Interviewer: A helical tyrosine stands out at the binding site of our target, an HPt domain-containing protein from Desulfosporosinus.

The target sequence is: MNFTCRYDLKGFSNELGLPLKDMADLFSELIKEIKGELLEARNVLETRNLESLKQINHNIKGISANYRILDLYEQSCQISNALKISCDNQTLQSLFDNLFLTFESAVQEIIAFFAHEGIDISQ

The starting antibody Fv is: VH: EVQLVQSGAEVKKPGESLKISCKGSGYNFTLYWIGWVRQMPGKGLEWMGIIYPRLGISRYSPSFQGQVTISADKSITTAYLQWSSLKASDTAMYYCARFNSLTLDRGFDLWGQGTLVTVSS VL: DIVMTQTPLSSPVTLGQPASISCRSSQSVSVFPGFYFLSWLQQRPGQPPRLLIYEASNRASGVPDRFSGSGAGTDFTLKISRVEAEDVGVYYCMQNMPFTSTFGGGTKVEIK

This is the structural model for those sequences.
Amino acid sequence: MNFTCRYDLKGFSNELGLPLKDMADLFSELIKEIKGELLEARNVLETRNLESLKQINHNIKGISANYRILDLYEQSCQISNALKISCDNQTLQSLFDNLFLTFESAVQEIIAFFAHEGIDISQ
Amino acid sequence: EVQLVQSGAEVKKPGESLKISCKGSGYNFTLYWIGWVRQMPGKGLEWMGIIYPRLGISRYSPSFQGQVTISADKSITTAYLQWSSLKASDTAMYYCARFNSLTLDRGFDLWGQGTLVTVSS
Amino acid sequence: DIVMTQTPLSSPVTLGQPASISCRSSQSVSVFPGFYFLSWLQQRPGQPPRLLIYEASNRASGVPDRFSGSGAGTDFTLKISRVEAEDVGVYYCMQNMPFTSTFGGGTKVEIK
């Protein structure tokens, strides 16, 4: 059976010279941190604290670029543009909801990849 | 006060061992990688390697792989650089610096004051 | 390894005049378009390095606005719009692609 993953995690591991086990540990930390940022964004949207939203989105954008999670990066770029032009709160809410859904999908892909390699990552 | 404080200057002879330290304070130490940078007298900066103290994951520059050991003790928020047998060519200033494990785009945003190591016969 | 090449090696500048420092990487310092793992450091005489610019163009906290960074792909530039006496020192570009770093050779800025 061919296993597929949207993210080239094995290639990334080889490029960095890090064993897949170390990569799994780093991705487990990354998942926890992004989830925390997204939950904080939900709270911050209620008060429309735009500076906090910019910081949260910048963190997710940087993490996505660093760990090569393209779809999260692209959606974070859309949010950056929306924040730059001071979009209404409903538009920002919708963008962050889409980001959260993309994150959950990415997490499932990452978990499945490591499980295929014999590594169980916990959250 | 957010800072990295390094151990004091060292004067050693070739063949001796040495372990220098870098203590972080005023921030969540476990969220940051600690890197070590060598600067030989009158020369530029050379990246030696990094460690993520929370997980104990380390990486070395090819030039320094097998030449030094980078370690950390997260319970006292301290990273270490260690030689088992010093050479005269190890005479240099050694800096530690941090960068965020999640947003690496921000580079080394905090630097220690440096530790001068002099190795001479 | 990504090699970072800086020019010039030395930049003597009249006080109040601009300085421009070039940095070229041997390969891309970007994974995704528009996001560059490129920093600029300043090292004043007798001091540790200090971060000036991150992500190619963002000033670090406390850095005066006379410092600016630009570039894309493999070519990056640090500019000082009006050199002051306190700007004497060596400037390094640095790539910080995930979990590795390499430095340029440095550019010495001095007042002539």

How does it meet that tyrosine?

Designer: Target Tyr73 lies against LC Phe32 and LC Phe35. HC and LC mark the antibody's heavy and light chains, each numbered sequentially, and unmarked residues are the target's. Every structure and outcome here is computed, with no measurement behind it.

Interviewer: Take leucine in place of HC Tyr52, which touches Leu26, and lysine in place of LC Phe37, which touches Ala65 and Asn66. Is this mutant worth pursuing?

Designer: No, it is predicted to bind worse than the start, which remains the current lead. The leucine only grazes Leu26. The lysine hydrogen-bonds to Asn66, but LC Pro33 loses its backbone hydrogen bond to Tyr73. Losing either ring could be responsible.

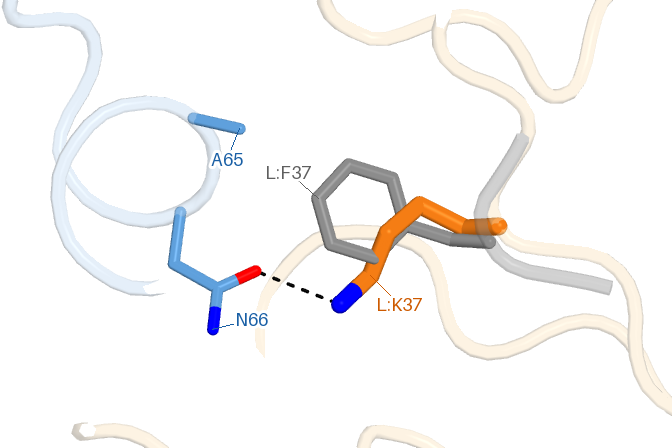
Lysine (orange) in place of LC Phe37 (gray), with target Ala65 and Asn66 (blue). Only one of the repeated predictions is pictured each time, with dashes for its possible hydrogen bonds; a bond that most other predictions lack is treated as absent in the text.

Interviewer: HC Ile57 rests on Asp22 and Leu26. Would valine in its place leave binding unaffected?

Designer: Yes, essentially, in the prediction, so the lead stays. Valine meets Leu18 instead, and HC Leu102 gains Leu30, perhaps an even trade.

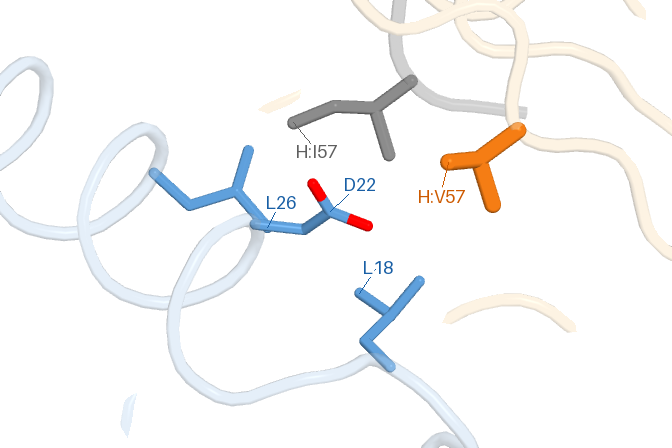
Valine in place of HC Ile57, with target Leu18, Asp22 and Leu26.

Interviewer: How would the binder fare with tryptophan in place of LC Val31, which touches Arg68, and threonine in place of LC Phe37, on Ala65 and Asn66?

Designer: Likely worse than the current lead. Tryptophan reaches Phe12, Asn66 and Arg68 and adds hydrogen bonds, but threonine makes no lasting contact. The pose shifts, and LC Phe32 loses Arg68 and Ile69. The new contacts apparently fail to repay the disruption.

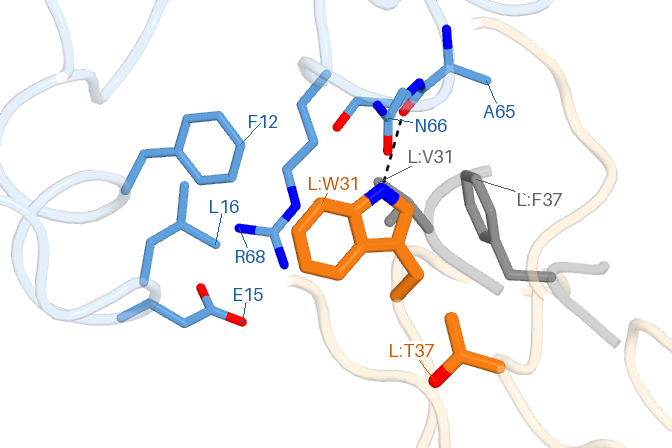
Tryptophan in place of LC Val31 and threonine in place of LC Phe37, with target Phe12, Ala65, Asn66 and Arg68.

Interviewer: Pair valine in place of HC Ile57, on Asp22 and Leu26, with leucine in place of LC Phe99, on Leu16, Leu26 and Tyr67. Does binding improve?

Designer: Yes, predicted binding improves, and both changes carry forward. Leucine keeps only Leu16, and valine skims Leu18 and Asp22. HC Leu102 gains Glu29 and Leu30, while HC Arg106 hydrogen-bonds to Asn59. Since valine alone is neutral, the leucine probably matters, perhaps by letting HC CDR3 settle closer.

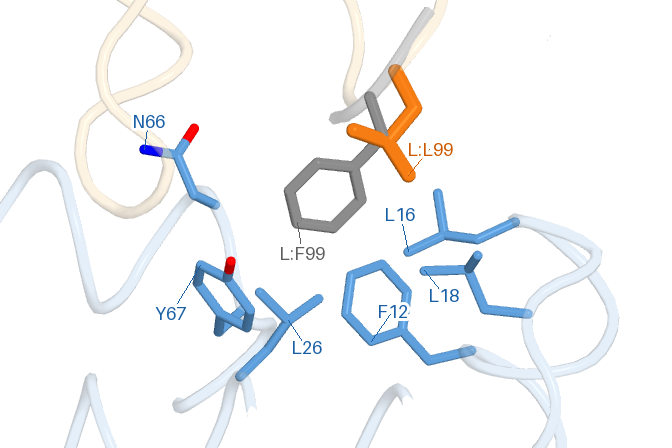
Leucine in place of LC Phe99, with target Leu16, Leu26 and Tyr67.

Interviewer: Consider glutamine in place of HC Phe99, which has no stable target contact, and proline in place of HC Leu104, which touches Asn66. Is that worth pursuing?

Designer: Yes, it is predicted to bind better and becomes the current lead. Proline keeps Asn66, glutamine stays unengaged, and HC Arg59 gains a hydrogen bond to the Gly17 backbone. Proline may stiffen the loop, but neither change can be credited alone.

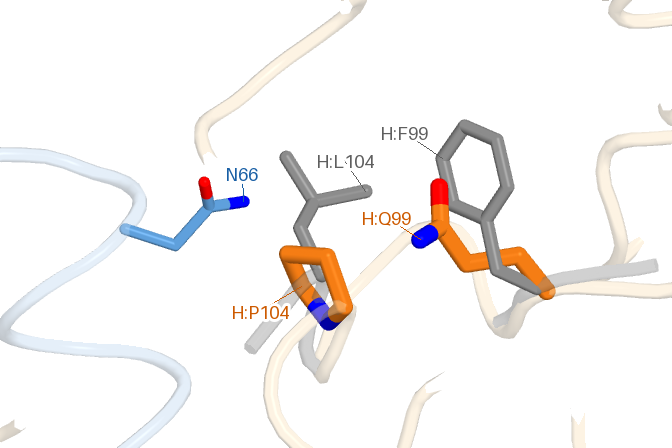
Proline in place of HC Leu104 and glutamine in place of HC Phe99, with target Asn66.

Interviewer: Is binding unaffected by tyrosine in place of HC Val57, now on Leu18, plus alanine in place of LC Phe35, which spans His58, Lys61, Gly62, Ala65 and Tyr73?

Designer: No, predicted binding drops sharply. Tyrosine keeps Leu18, but alanine retains only Tyr73, and LC Phe32 loses Ile69. Small residues such as Gly62 and Ala65 leave room for a ring to lie against a helix, so removing that ring is the likelier cause.

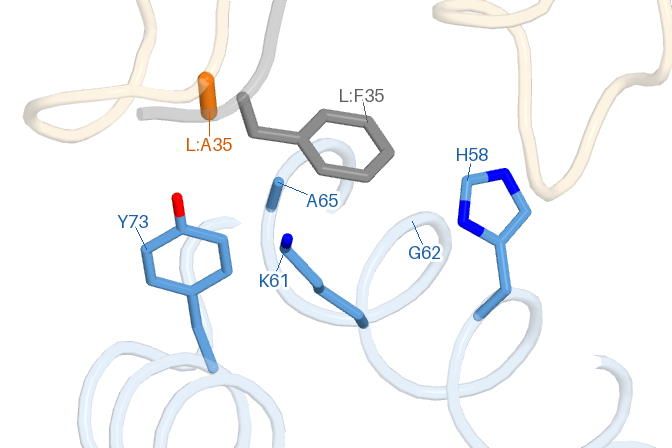
Alanine in place of LC Phe35, with target His58, Gly62, Ala65 and Tyr73.

Interviewer: LC Phe32 contacts Ala65, Arg68, Ile69, Leu70 and Tyr73, while LC Gly34 brushes Tyr73. How would tyrosine and leucine in their respective places fare?

Designer: Likely worse than the current lead. Tyrosine gives up Arg68 and Ile69, and leucine finds no steady partner. The hydroxyl may suit this largely nonpolar patch poorly, or leucine may strain the loop.

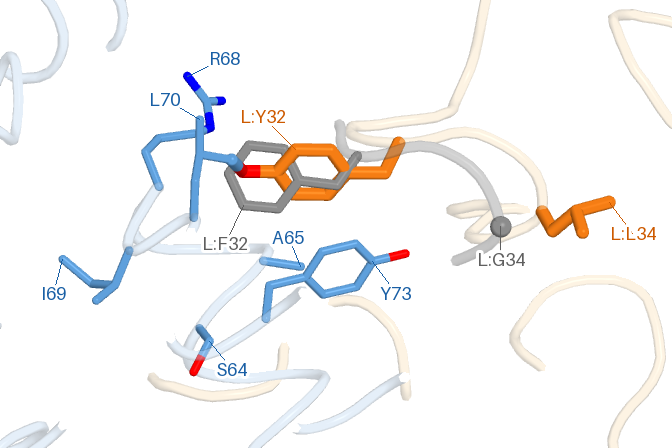
Tyrosine in place of LC Phe32 and leucine in place of LC Gly34, with target Arg68, Ile69, Leu70 and Tyr73.

Interviewer: Does binding improve with serine in place of LC Gly34, beside Tyr73, and leucine in place of LC Phe37, on Ala65 and Asn66?

Designer: No, computed binding is on a par, and neither is kept. Serine brushes Tyr73, leucine brushes Asn66, and LC Pro98 gains Leu16. Neither the glycine nor this ring seems indispensable.

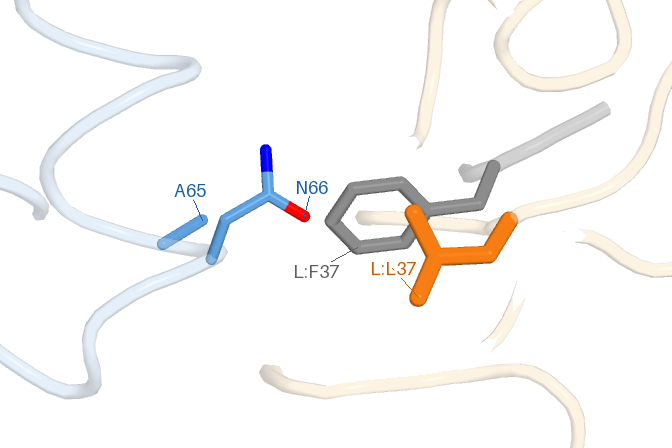
Leucine in place of LC Phe37, with target Ala65 and Asn66.

Interviewer: Take proline in place of HC Arg54, which forms salt bridges with Asp25 and Glu29, and tyrosine in place of LC Glu55, which touches His58. Is this worth pursuing?

Designer: No, it is predicted to bind far worse. No reliable pose emerges, so contacts cannot explain it. Proline removes a positive charge and may distort the loop, though the tyrosine could contribute.

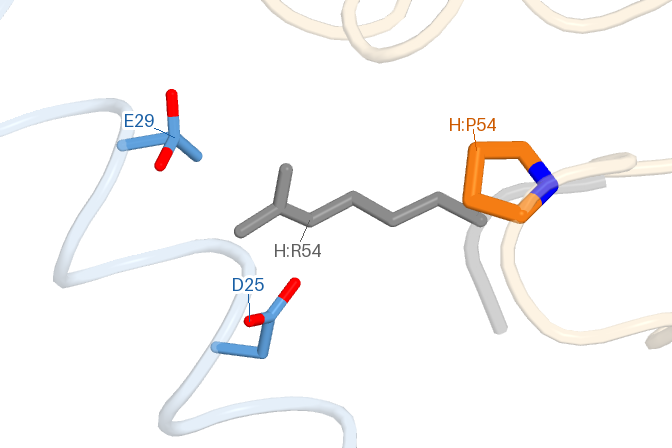
Proline in place of HC Arg54, overlaid on the current lead's pose, with target Asp25 and Glu29.

Interviewer: Would phenylalanine in place of HC Tyr52, on Leu26, and histidine in place of HC Arg54, on Asp25 and Glu29, leave binding unaffected?

Designer: No, it is expected to drop. Phenylalanine keeps Leu26, but histidine loses both salt bridges. Shorter and mostly uncharged, it is probably a poor partner for those acids.

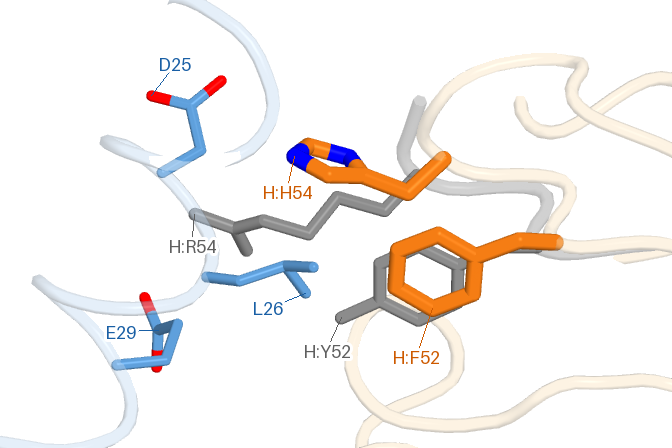
Histidine in place of HC Arg54 and phenylalanine in place of HC Tyr52, with target Asp25, Leu26 and Glu29.

Interviewer: HC Leu55 lies against Asp22, Asp25 and Leu26. How would valine in its place fare?

Designer: Likely worse than the current lead. Valine holds only Asp22. It is still hydrophobic, but apparently too short to span this turn of helix.

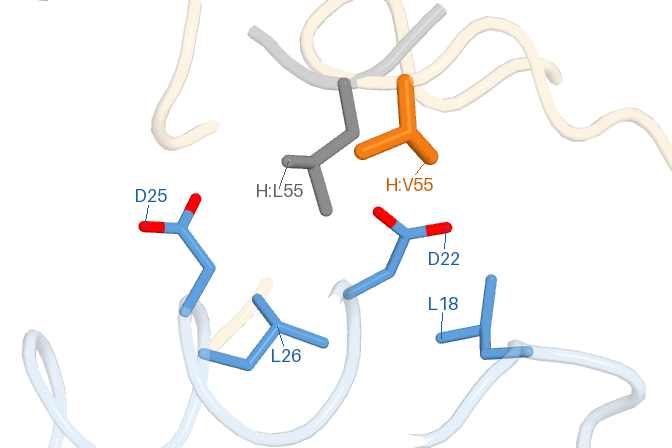
Valine in place of HC Leu55, with target Asp22, Asp25 and Leu26.

Interviewer: Does binding improve with glycine in place of HC Arg59, which hydrogen-bonds to the Leu16 and Gly17 backbone, and serine in place of LC Phe37, on Ala65 and Asn66?

Designer: No, modelled binding declines. Glycine loses those bonds, serine hardly reaches Asn66, and HC Val57 leaves Leu18. Either shortened side chain could account for it.

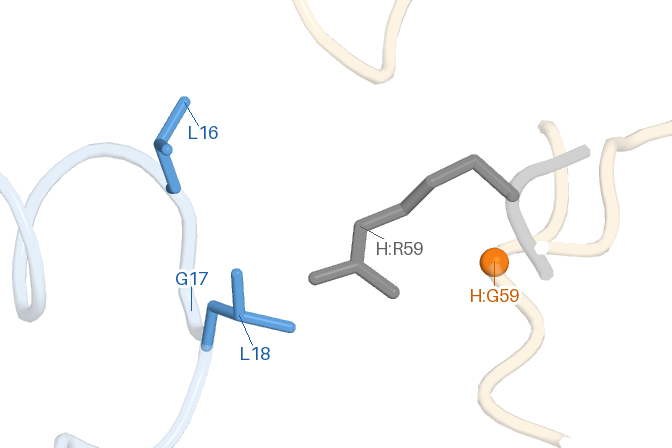
Glycine in place of HC Arg59, with target Leu16, Gly17 and Leu18.

Interviewer: Is phenylalanine in place of LC Tyr54, a framework residue against His58, worth pursuing?

Designer: Not for binding, which is predicted to be about the same, so tyrosine stays. The ring still meets His58, suggesting the hydroxyl adds little here.

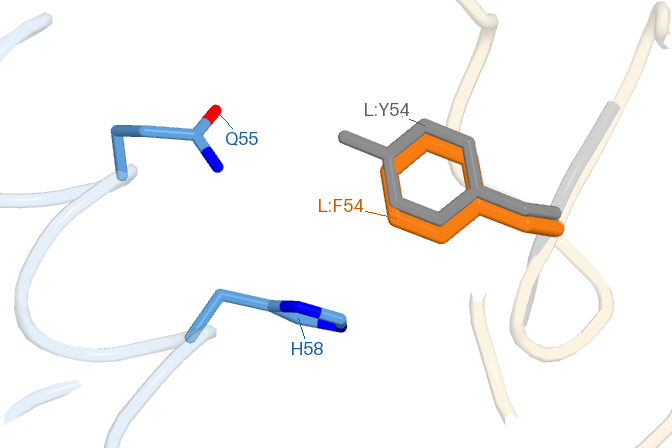
Phenylalanine in place of LC Tyr54, with target Gln55 and His58.

Interviewer: Would asparagine in place of HC Leu55, on Asp22, Asp25 and Leu26, leave binding unaffected?

Designer: No, predicted binding falls. Asparagine loses Leu26 and only skims the aspartates. It is near leucine's size but polar, so together with the valine mutant this suggests a need for both reach and hydrophobicity.

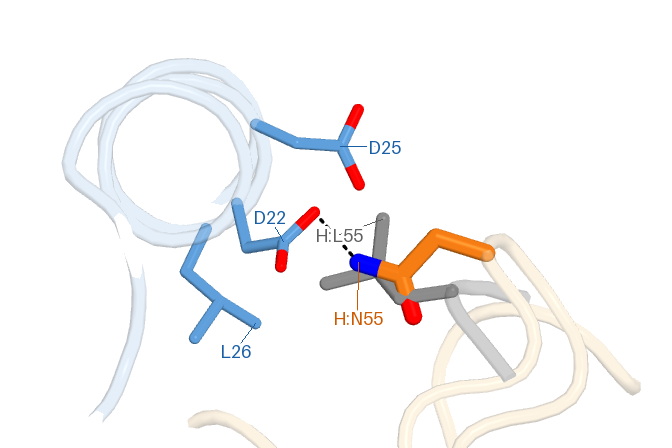
Asparagine in place of HC Leu55, with target Asp22, Asp25 and Leu26.

Interviewer: How would the binder fare with isoleucine in place of HC Tyr52, on Leu26, and glycine in place of LC Leu99, on Leu16?

Designer: Likely on par with the current lead, which stands. Isoleucine meets Leu18, and glycine scarcely touches Leu16. Contacts gained elsewhere, including HC Thr103 with Gly62 and LC Pro98 with Phe12, may compensate.

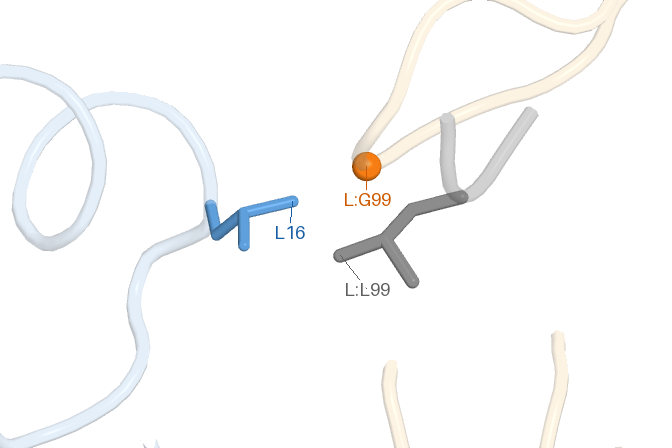
Glycine in place of LC Leu99, with target Leu16.

Interviewer: Does binding improve with serine in place of HC Asp105, which hydrogen-bonds to His58?

Designer: Yes, predicted binding improves, and the change is kept. Serine hydrogen-bonds to Asn66 through both backbone and side chain. HC Thr103 gains Gly62, LC Pro98 gains Leu16, and LC Tyr54 hydrogen-bonds to His58. A small, neutral hydroxyl group plausibly fits beside the Asn66 amide better than a carboxylate.

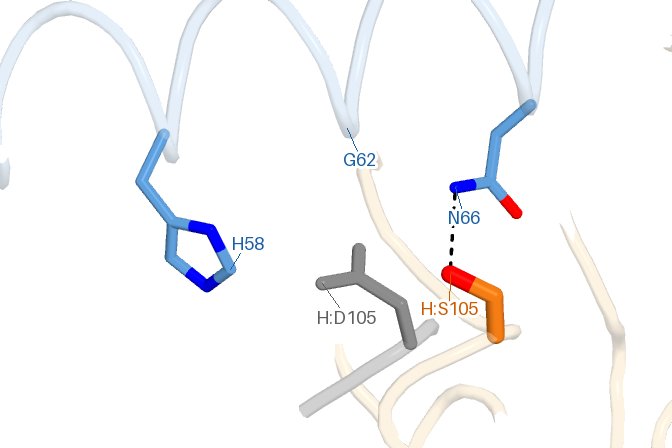
Serine in place of HC Asp105, with target His58, Gly62 and Asn66.

Interviewer: Which design ranks best overall?

Designer: That mutant, which is predicted to bind far better than the start, with a confidently modelled interface. It carries HC Val57, HC Gln99, HC Pro104, HC Ser105 and LC Leu99.

Its sequence is: VH: EVQLVQSGAEVKKPGESLKISCKGSGYNFTLYWIGWVRQMPGKGLEWMGIIYPRLGVSRYSPSFQGQVTISADKSITTAYLQWSSLKASDTAMYYCARQNSLTPSRGFDLWGQGTLVTVSS VL: DIVMTQTPLSSPVTLGQPASISCRSSQSVSVFPGFYFLSWLQQRPGQPPRLLIYEASNRASGVPDRFSGSGAGTDFTLKISRVEAEDVGVYYCMQNMPLTSTFGGGTKVEIK

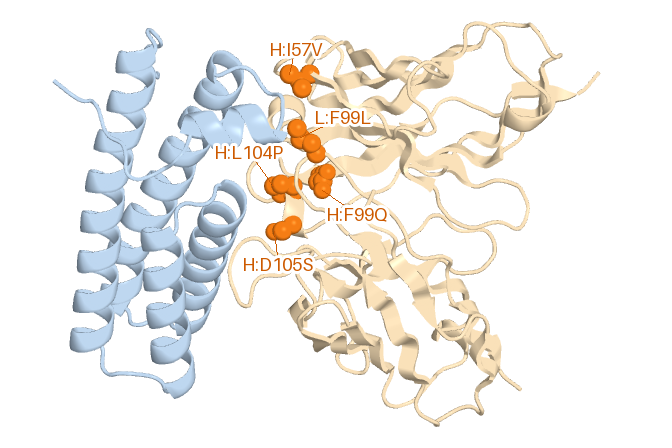
The final complex, with the target pale blue, the binder pale orange and side chains that differ from the start as orange spheres.

Interviewer: What does this target want from a binder?

Designer: On the acidic helix, the predictions favor a long, positive side chain, HC Arg54, against Asp25 and Glu29, with hydrophobic HC Leu55 alongside. HC Arg59 supplies a hydrogen bond to the Leu16 backbone. Around Ala65 and Tyr73, they favor the nonpolar rings of LC Phe32 and LC Phe35. In HC CDR3, HC Leu102 covers Leu30, Ile63 and Tyr67, while compact HC Pro104 and HC Ser105 meet Asn66. Leucine appears preferable to phenylalanine at LC position 99.

They disfavor shorter or polar residues at HC position 55. Mutants that remove either of those arginines, replace either of those rings or put a polar residue at LC position 37 also rank lower, though each carries a second change, so those warnings are less certain.